# Side-chain requirements of a minibinder against a myxococcal DUF177 protein

A surface that mixes charged and nonpolar groups poses a chemical problem: a binder must cover the nonpolar side chains without stranding the neighbouring charges away from water. The site studied here, on a DUF177 domain-containing protein from Myxococcia, was of this kind, with an acid-rich helix flanked by loops and strands.

Target sequence: MDHRFVIDVHEVPTHEGSWVFPIPQEWGRGAFEGCEVEALEEPGELEVRVTKTGEGYLVEGRVRLTVAATCVRCLQPVPLEIDAPIAALYVPGPAGEPAGAGDDEAGEDEEPRPDDGPEVEHFQDHRLVLDSYVRDTVLLEVPMNPRCAVECRLPERPRGAS

Starting minibinder, 81 residues: QRLRFMSPRELKRMARFALRTLRRLRREGRASGADERAIRFAFRYFVKNPELVSSPESFFEELRYFMPDDIVDELRRRYYQ

Predicted starting complex, target first:
Amino acid sequence: MDHRFVIDVHEVPTHEGSWVFPIPQEWGRGAFEGCEVEALEEPGELEVRVTKTGEGYLVEGRVRLTVAATCVRCLQPVPLEIDAPIAALYVPGPAGEPAGAGDDEAGEDEEPRPDDGPEVEHFQDHRLVLDSYVRDTVLLEVPMNPRCAVECRLPERPRGAS
Amino acid sequence: QRLRFMSPRELKRMARFALRTLRRLRREGRASGADERAIRFAFRYFVKNPELVSSPESFFEELRYFMPDDIVDELRRRYYQ
């Protein structure tokens, strides 16, 4: 459960700051486990811009990563270049990694945000942890039936010398 | 009207919520990686069949075809908190 894409809010300059993270294969190998998506050896790149806004931080940017997904027709891996925007508002709050991480109801000065804005994420301990958001962004960009680089046909299987 | 169906962008927001919540449920031992795979499948299915999902409520109701009711009920409960 080691997080890779972490920004300490104390390091955000007065108005905004920018970060670039490599996305190593080992991170993707763990993040996509069990999802039939594999990280390739070439590292990806996560570019983020963090803007302080009220009690939270608006995280915007772009994730670039090549993954392999299994073609459902020919069962061969298909490389897919993911290049997707990210945007999330990180607010201080109770939603930490552990479930039921205590009662955080004491910080109730935040107004409700029904479905009309950017996605809302929570942070604790002054750390913006982007790993889950990035993982989900990549996974939702992968089509169910990736297009093969060549025709999607079953591999030819010779039977003896015929 | 046709514009009442959830757009792919809106469906993606719902799917992202579901994936985030399922990850927490997995840590609690109440869900598995199969449930996350089901969300990915359902998301693509709803994008291809937009008439099935017109609201967050119908998103959860249609999810019942892809995963157990108790998981859907928990996702729904956390969405409306």
């Amino acid at each position: 459960m080691d997080h890779r894409f972490v920004i300490d809010v104390h390091e955000v300059p007065t108005h905004e700051g920018s970060w670039v993270f490599p996305i190593p294969q080992e991170w993707g190998r763990g993040a996509f486990e069990g999802c039939e998506v594999e990280a390739l050896e070439e590292p990806g790149e996560l570019e983020v811009r963090v803007t302080k806004t009220g009690e939270g931080y608006l995280v915007e940017g772009r994730v670039r990563l090549t993954v392999a997904a299994t073609c459902v027709r020919c069962l061969q891996p298909v490389p897919l270049e993911i290049d997707a925007p990210i945007a999330a508002l990180y607010v201080p709050g109770p939603a930490g990694e552990p479930a039921g991480a205590g009662d955080d109801e004491a910080g109730e000065d935040e107004e409700p945000r029904p479905d009309d804005g950017p996605e809302v994420e929570h942070f604790q301990d002054h750390r913006l942890v982007l790993d889950s958001y990035v993982r989900d962004t990549v996974l939702l960009e992968v089509p169910m039936n990736p297009r093969c680089a060549v025709e999607c046909r079953l591999p030819e299987r010779p039977r003896g010398a015929s | 009207q046709r514009l009442r169906f959830m757009s792919p962008r809106e469906l993606k927001r719902m799917a992202r919520f579901a994936l985030r919540t399922l990850r927490r449920l997995r840590r609690e031992g109440r869900a598995s990686g199969a449930d996350e795979r089901a969300i990915r499948f359902a998301f693509r299915y709803f994008v291809k069949n937009p008439e099935l999902v017109s609201s967050p409520e119908s998103f959860f109701e249609e999810l019942r075809y892809f995963m157990p009711d108790d998981i859907v009920d928990e996702l729904r409960r956390r969405y409306y908190q």

All structures and outcomes were computational predictions, and none was measured by experiment. Each candidate carried a single replacement and was compared with the reference, the best design up to that point. Residues belong to the binder unless labelled as the target's.

## 1. K12→I

In the first helix, K12 lay against target L140 and formed a salt bridge with target E141. Isoleucine here was expected neither to help nor to hurt, and the reference stayed. I12 only grazed target E119 and L140, suggesting that the bridge was dispensable or that new contacts by R9 and R23 offset its loss.

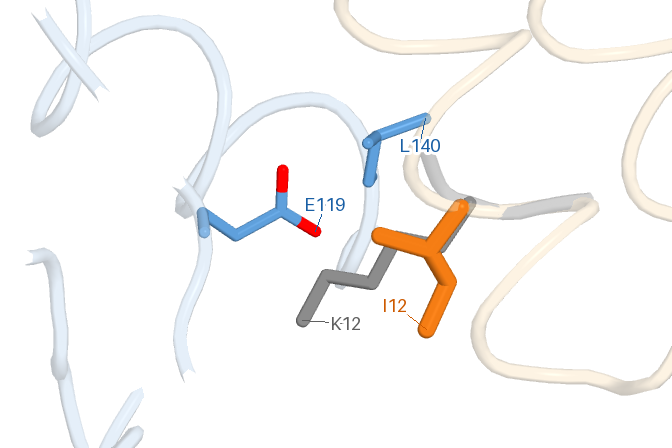
K12→I near target E119 and L140, with the old binder overlaid on the new pose, the old side chain gray, the new one orange and target residues blue. Only one of the repeated predictions is pictured each time, with dashes for its possible hydrogen bonds; the text goes by what most predictions agree on, which may be fewer bonds.

## 2. A15→M

A15, a turn further along, rested on target L140. With methionine, the candidate was about as likely to bind, by the model, and was not retained. M15 touched the same leucine in a shifted pose, so the longer, flexible chain apparently found room without adding a net benefit.

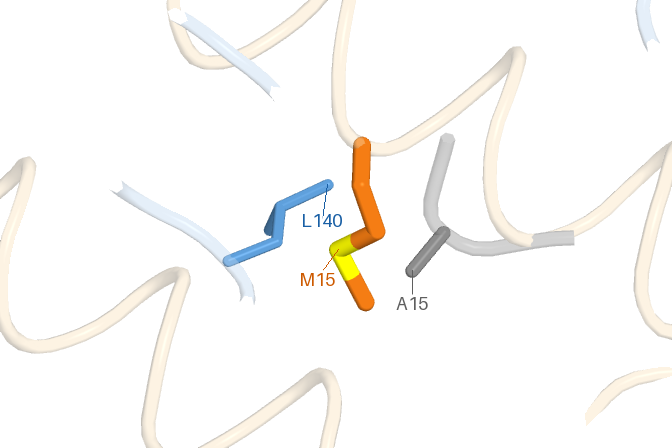
A15→M beside target L140.

## 3. F43→M

F43 met target L140 from the second helix. Its replacement by methionine was expected to hurt. The candidate could not be placed on the target with confidence, perhaps because a flexible chain supported this contact less well than a rigid ring.

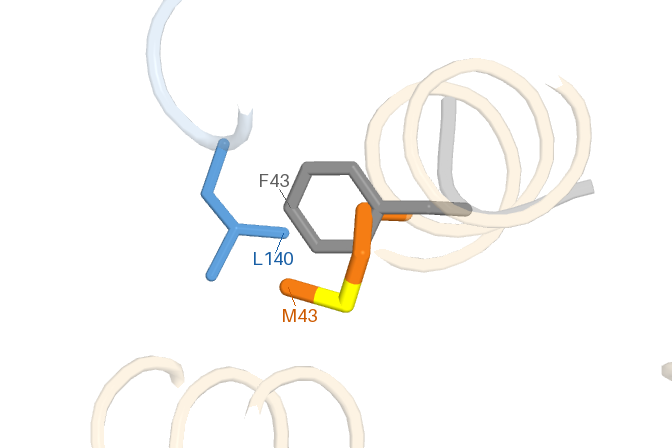
F43→M beside target L140.

## 4. P68→A

P68 lay in a loop and had no lasting contact with the target. Alanine made the candidate much more likely to bind, by the model, and it became the reference. The pose shifted, but A68 also stayed clear of the target, so its contacts did not explain the gain. Removing proline's backbone constraint may have let the binder settle differently.

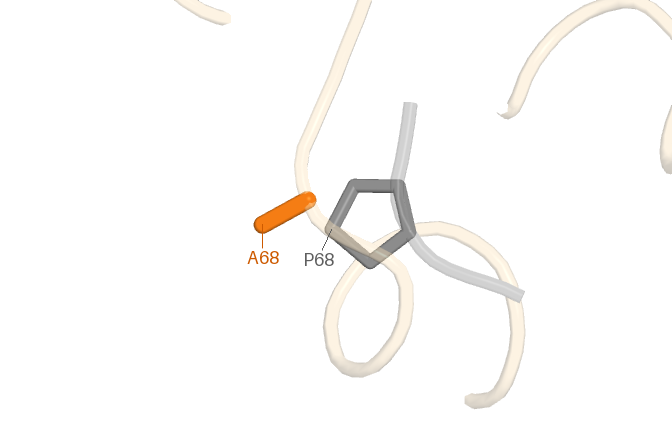
P68→A, with no target residue near enough to be drawn.

## 5. K12→F

In the new reference, K12 still paired with target E141. Phenylalanine was expected to hurt severely. F12 spread across target E119, Y133, T137 and L140, and the pose moved. R16 lost its packing on target E119 and its hydrogen bonds to target Y133 and T137, although it gained other salt bridges. Since isoleucine had been tolerated earlier, the ring's intrusion on R16 was a likelier cause than the missing charge.

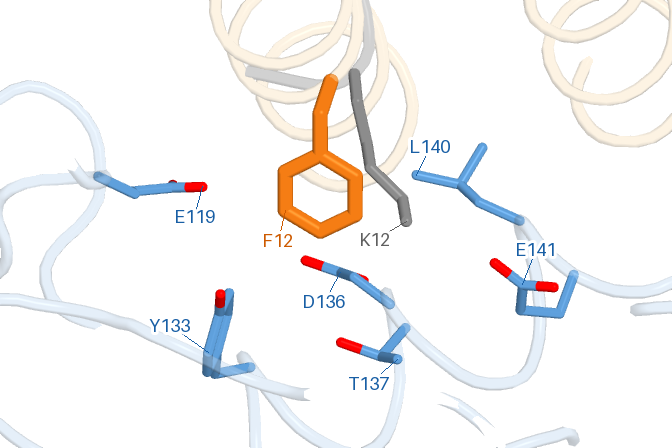
K12→F among target E119, Y133, D136, T137, L140 and E141.

## 6. R9→Q

R9, early in the first helix, lay against target D116 and hydrogen-bonded to its backbone. The glutamine candidate was less likely to bind, by the model. Q9 made no persistent contact, probably lacking the reach and positive charge suited to this acidic loop.

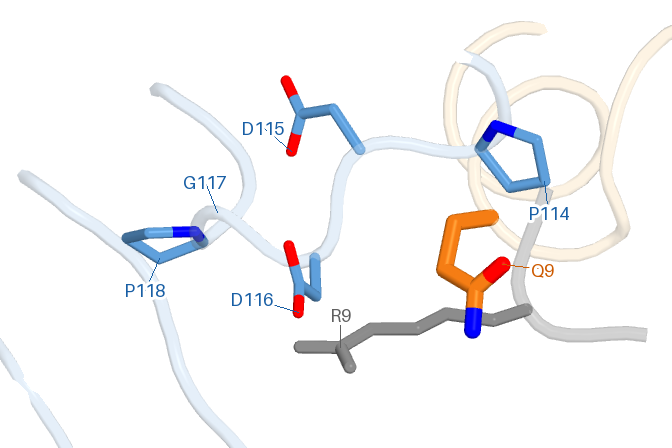
R9→Q near the target loop from P114 to P118.

## 7. F43→Y

Tyrosine was next placed at position 43, where phenylalanine rested on target L140. The replacement was expected to help and was carried forward. Y43 preserved that contact, while R20 gained a salt bridge to target D136. Together with the methionine result, this suggested a preference for an aromatic ring, though no target contact accounted for the hydroxyl's benefit.

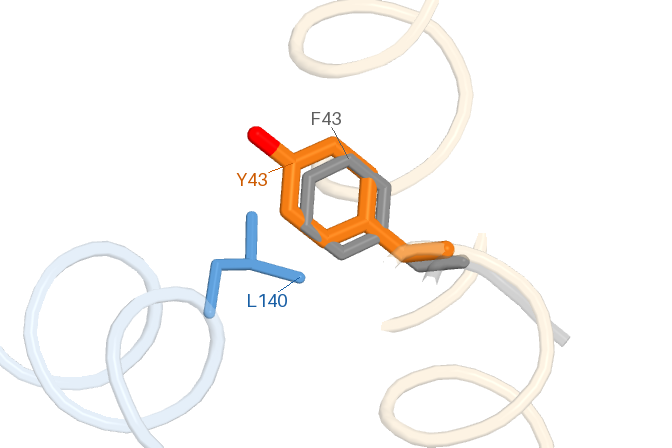
F43→Y beside target L140.

## 8. R16→F

R16, in the first helix, packed against target E119, Y133 and D136. It also formed a salt bridge with target E119 and hydrogen bonds to target T137 and the backbone of target Y133. By the model, phenylalanine left the candidate far less likely to bind. The ring covered the same residues, plus target T137 and L140, but made none of the polar interactions, and R20 lost its bridge to target D136. Broader packing apparently could not substitute for charge and hydrogen bonding.

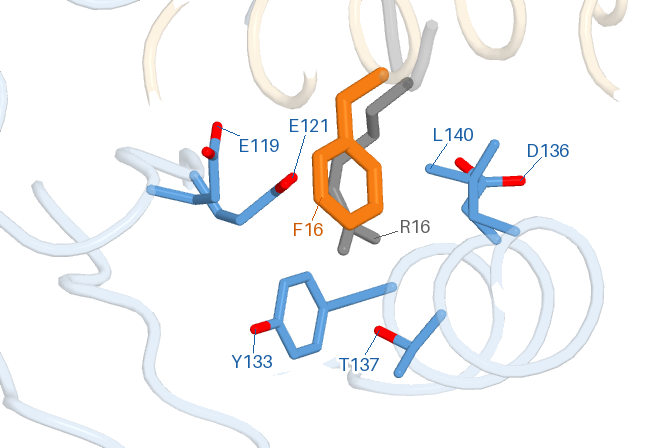
R16→F among target E119, E121, Y133, D136, T137 and L140.

## 9. R26→P

Late in the first helix, R26 hydrogen-bonded to the backbone of target E33 and sat near the like charge of target R135. Proline was expected to hurt. P26 had no stable contact, and the pose shifted toward target R113 and P114, costing R20 its bridge to target D136. Proline cannot donate a hydrogen bond and tends to distort helices, which probably outweighed any relief of repulsion.

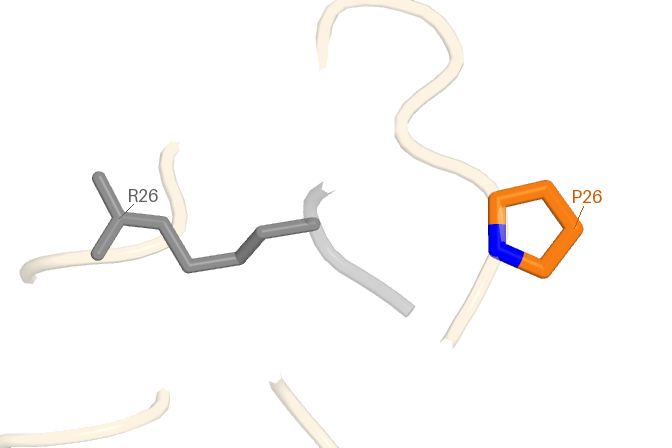
R26→P, with the old binder overlaid on the new pose and no target residue close enough to show.

## 10. R16→N

Asparagine was then tried in place of R16, whose polar network took in target E119, Y133 and T137. This was expected to hurt greatly. No reliable pose emerged. Taken with the phenylalanine result, this implied that neither polarity nor bulk alone sufficed, and that arginine's length and charge were wanted together.

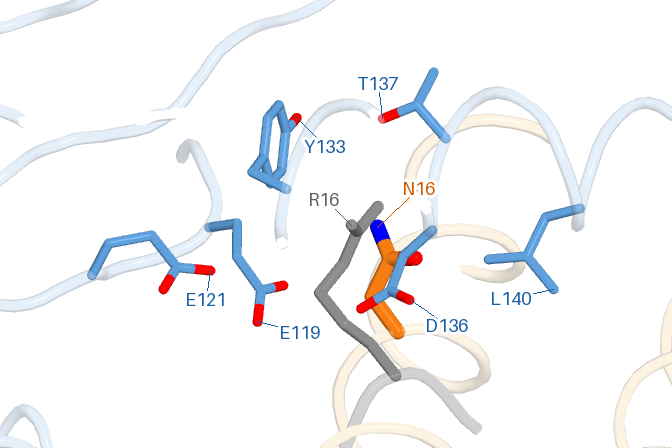
R16→N among target E119, E121, Y133, D136, T137 and L140.

## 11. R44→Y

From the second helix, R44 lay on target M144 and hydrogen-bonded to the backbone of target L140. The tyrosine candidate was much less likely to bind, by the model. Y44 packed along target P143, M144 and N145 in an altered pose, without the hydrogen bond. Arginine had probably fixed the binder's position by reaching the carbonyl exposed near the end of the target helix.

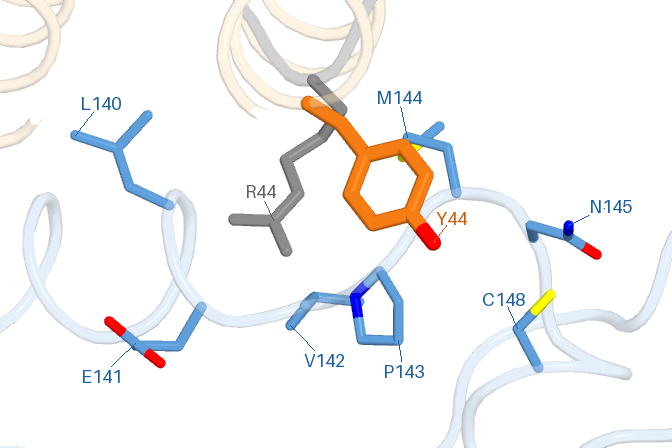
R44→Y beside target L140 through N145 and C148.

## 12. E36→Q

The binder's E36, in the second helix, touched target C35 and formed a salt bridge with target R135. Glutamine was expected to hurt substantially. Q36 kept the cysteine contact but lost the bridge. Because these side chains are nearly identical in shape, the result pointed to a need for negative charge near target R135.

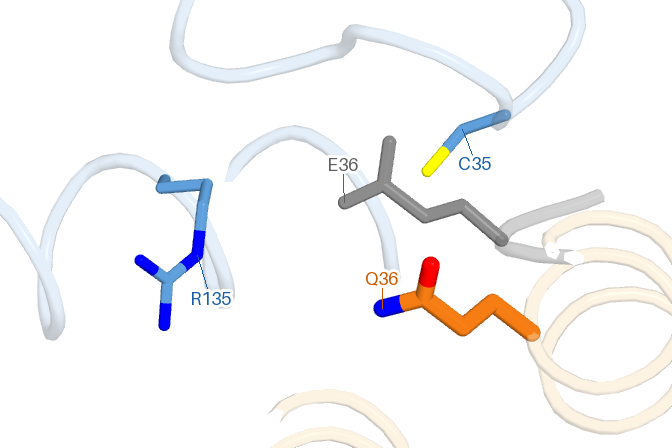
E36→Q near target C35 and R135.

## 13. Y45→F

Y45, also in the second helix, only brushed target M144. Removing its hydroxyl made the candidate less likely to bind, by the model. F45 had no consistent target contact, but the loss of so faint an interaction did not readily explain the result.

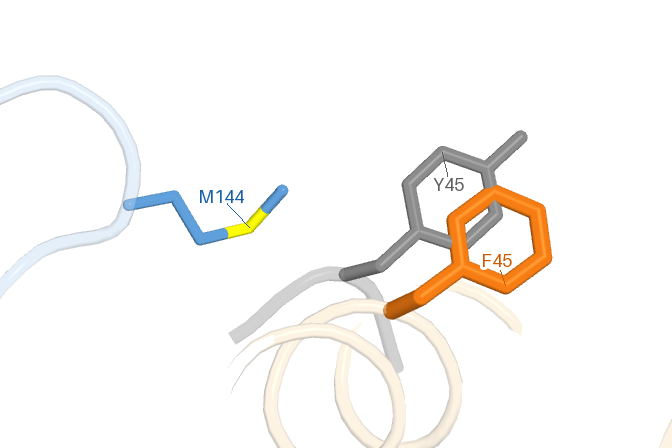
Y45→F near target M144.

## 14. L19→N

L19, in the first helix, packed against target D136 and L140. Asparagine here was expected to do considerable harm. N19 hydrogen-bonded to target D136 but gave up the packing. An exposed hydrogen bond, competing with water, was presumably poor compensation for uncovering the target's leucine.

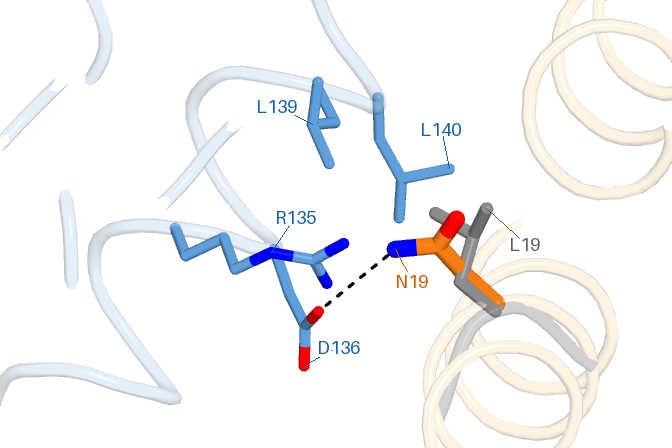
L19→N near target R135, D136, L139 and L140, with the old binder overlaid on the new pose.

## 15. A15→L

A15, still resting on target L140, was replaced by leucine. By the model, binding became far less likely. L15 touched the same residue, so the contacts offered no explanation. As methionine had been tolerated in the starting design, either leucine's branched shape fitted poorly or the intervening replacements had left less room.

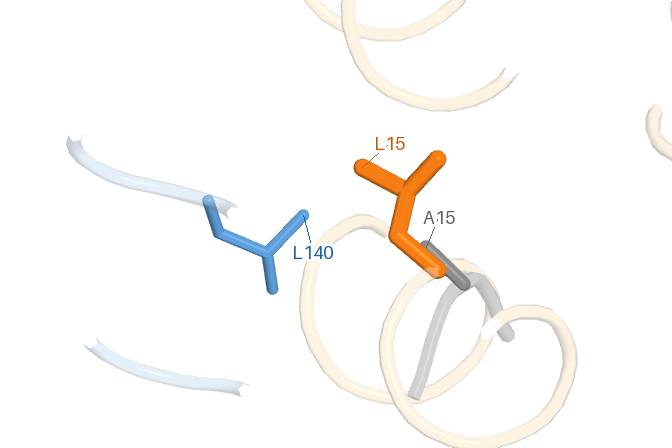
A15→L beside target L140.

## 16. E10→S

E10, early in the first helix, made only glancing contact with target D115. Serine was expected to hurt. S10 had no steady partner on the target, which explained little, although serine's weaker tendency to form helices may have contributed.

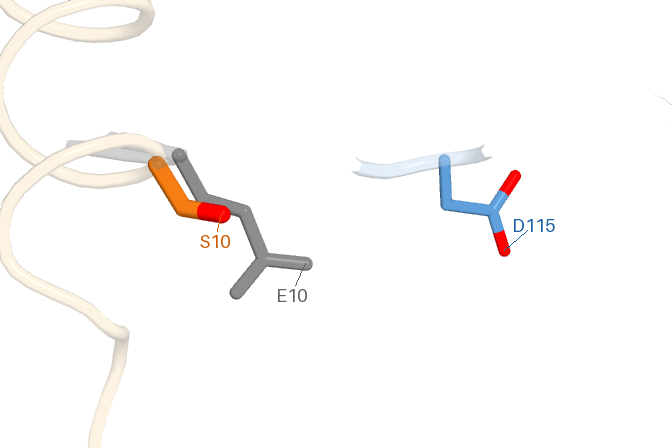
E10→S near target D115.

## 17. R23→D

R23, in the first helix, lay against target R135, placing like charges together. With aspartate, the candidate was more likely to bind, by the model, and it became the reference. D23 formed a salt bridge with that arginine. The pose shifted, bringing R26 and the backbone of G33 against target G34, while the bridges from K12 to target E141 and from E36 to target R135 disappeared. Turning repulsion into attraction probably outweighed those losses.

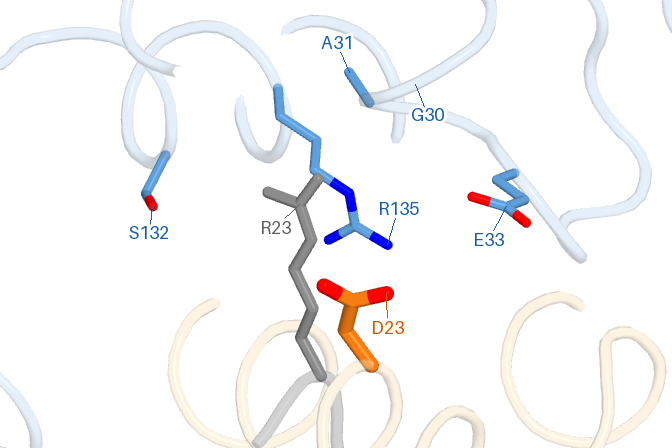
R23→D near target G30, A31, E33, S132 and R135.

## The resulting design

The best design combined P68→A, F43→Y and R23→D. Its interface was predicted with confidence, and by the model it was far more likely to bind than the starting design.

Final sequence: QRLRFMSPRELKRMARFALRTLDRLRREGRASGADERAIRFAYRYFVKNPELVSSPESFFEELRYFMADDIVDELRRRYYQ

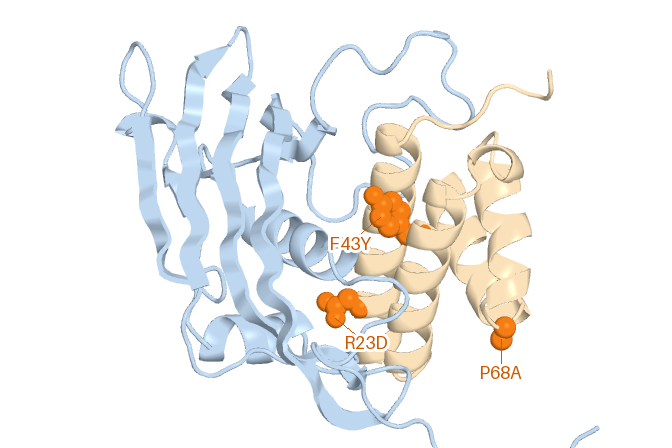
The final complex, with the target pale blue, the binder pale orange and the side chains that differ from the start as orange spheres.

## What the predictions favored

The predictions favored nonpolar cover for target L140, supplied by a small alanine at binder position 15, leucine at 19 and an aromatic ring, preferably tyrosine, at 43. Around this core, they favored arginines that could reach polar partners: R16 for target E119, Y133 and T137, R44 for the backbone of target L140, R9 for the acidic loop and R26 for the backbone of target E33. Target R135 was best met by an acid, first E36 and finally D23. Alanine at 68, glutamate at 10 and tyrosine at 45 were also preferred, for reasons the contacts left unclear.

The models argued against aromatic rings at 12, 16 and 44, even where they added packing, and against asparagine at 16 or 19, leucine at 15, proline at 26 and a positive charge at 23 facing target R135.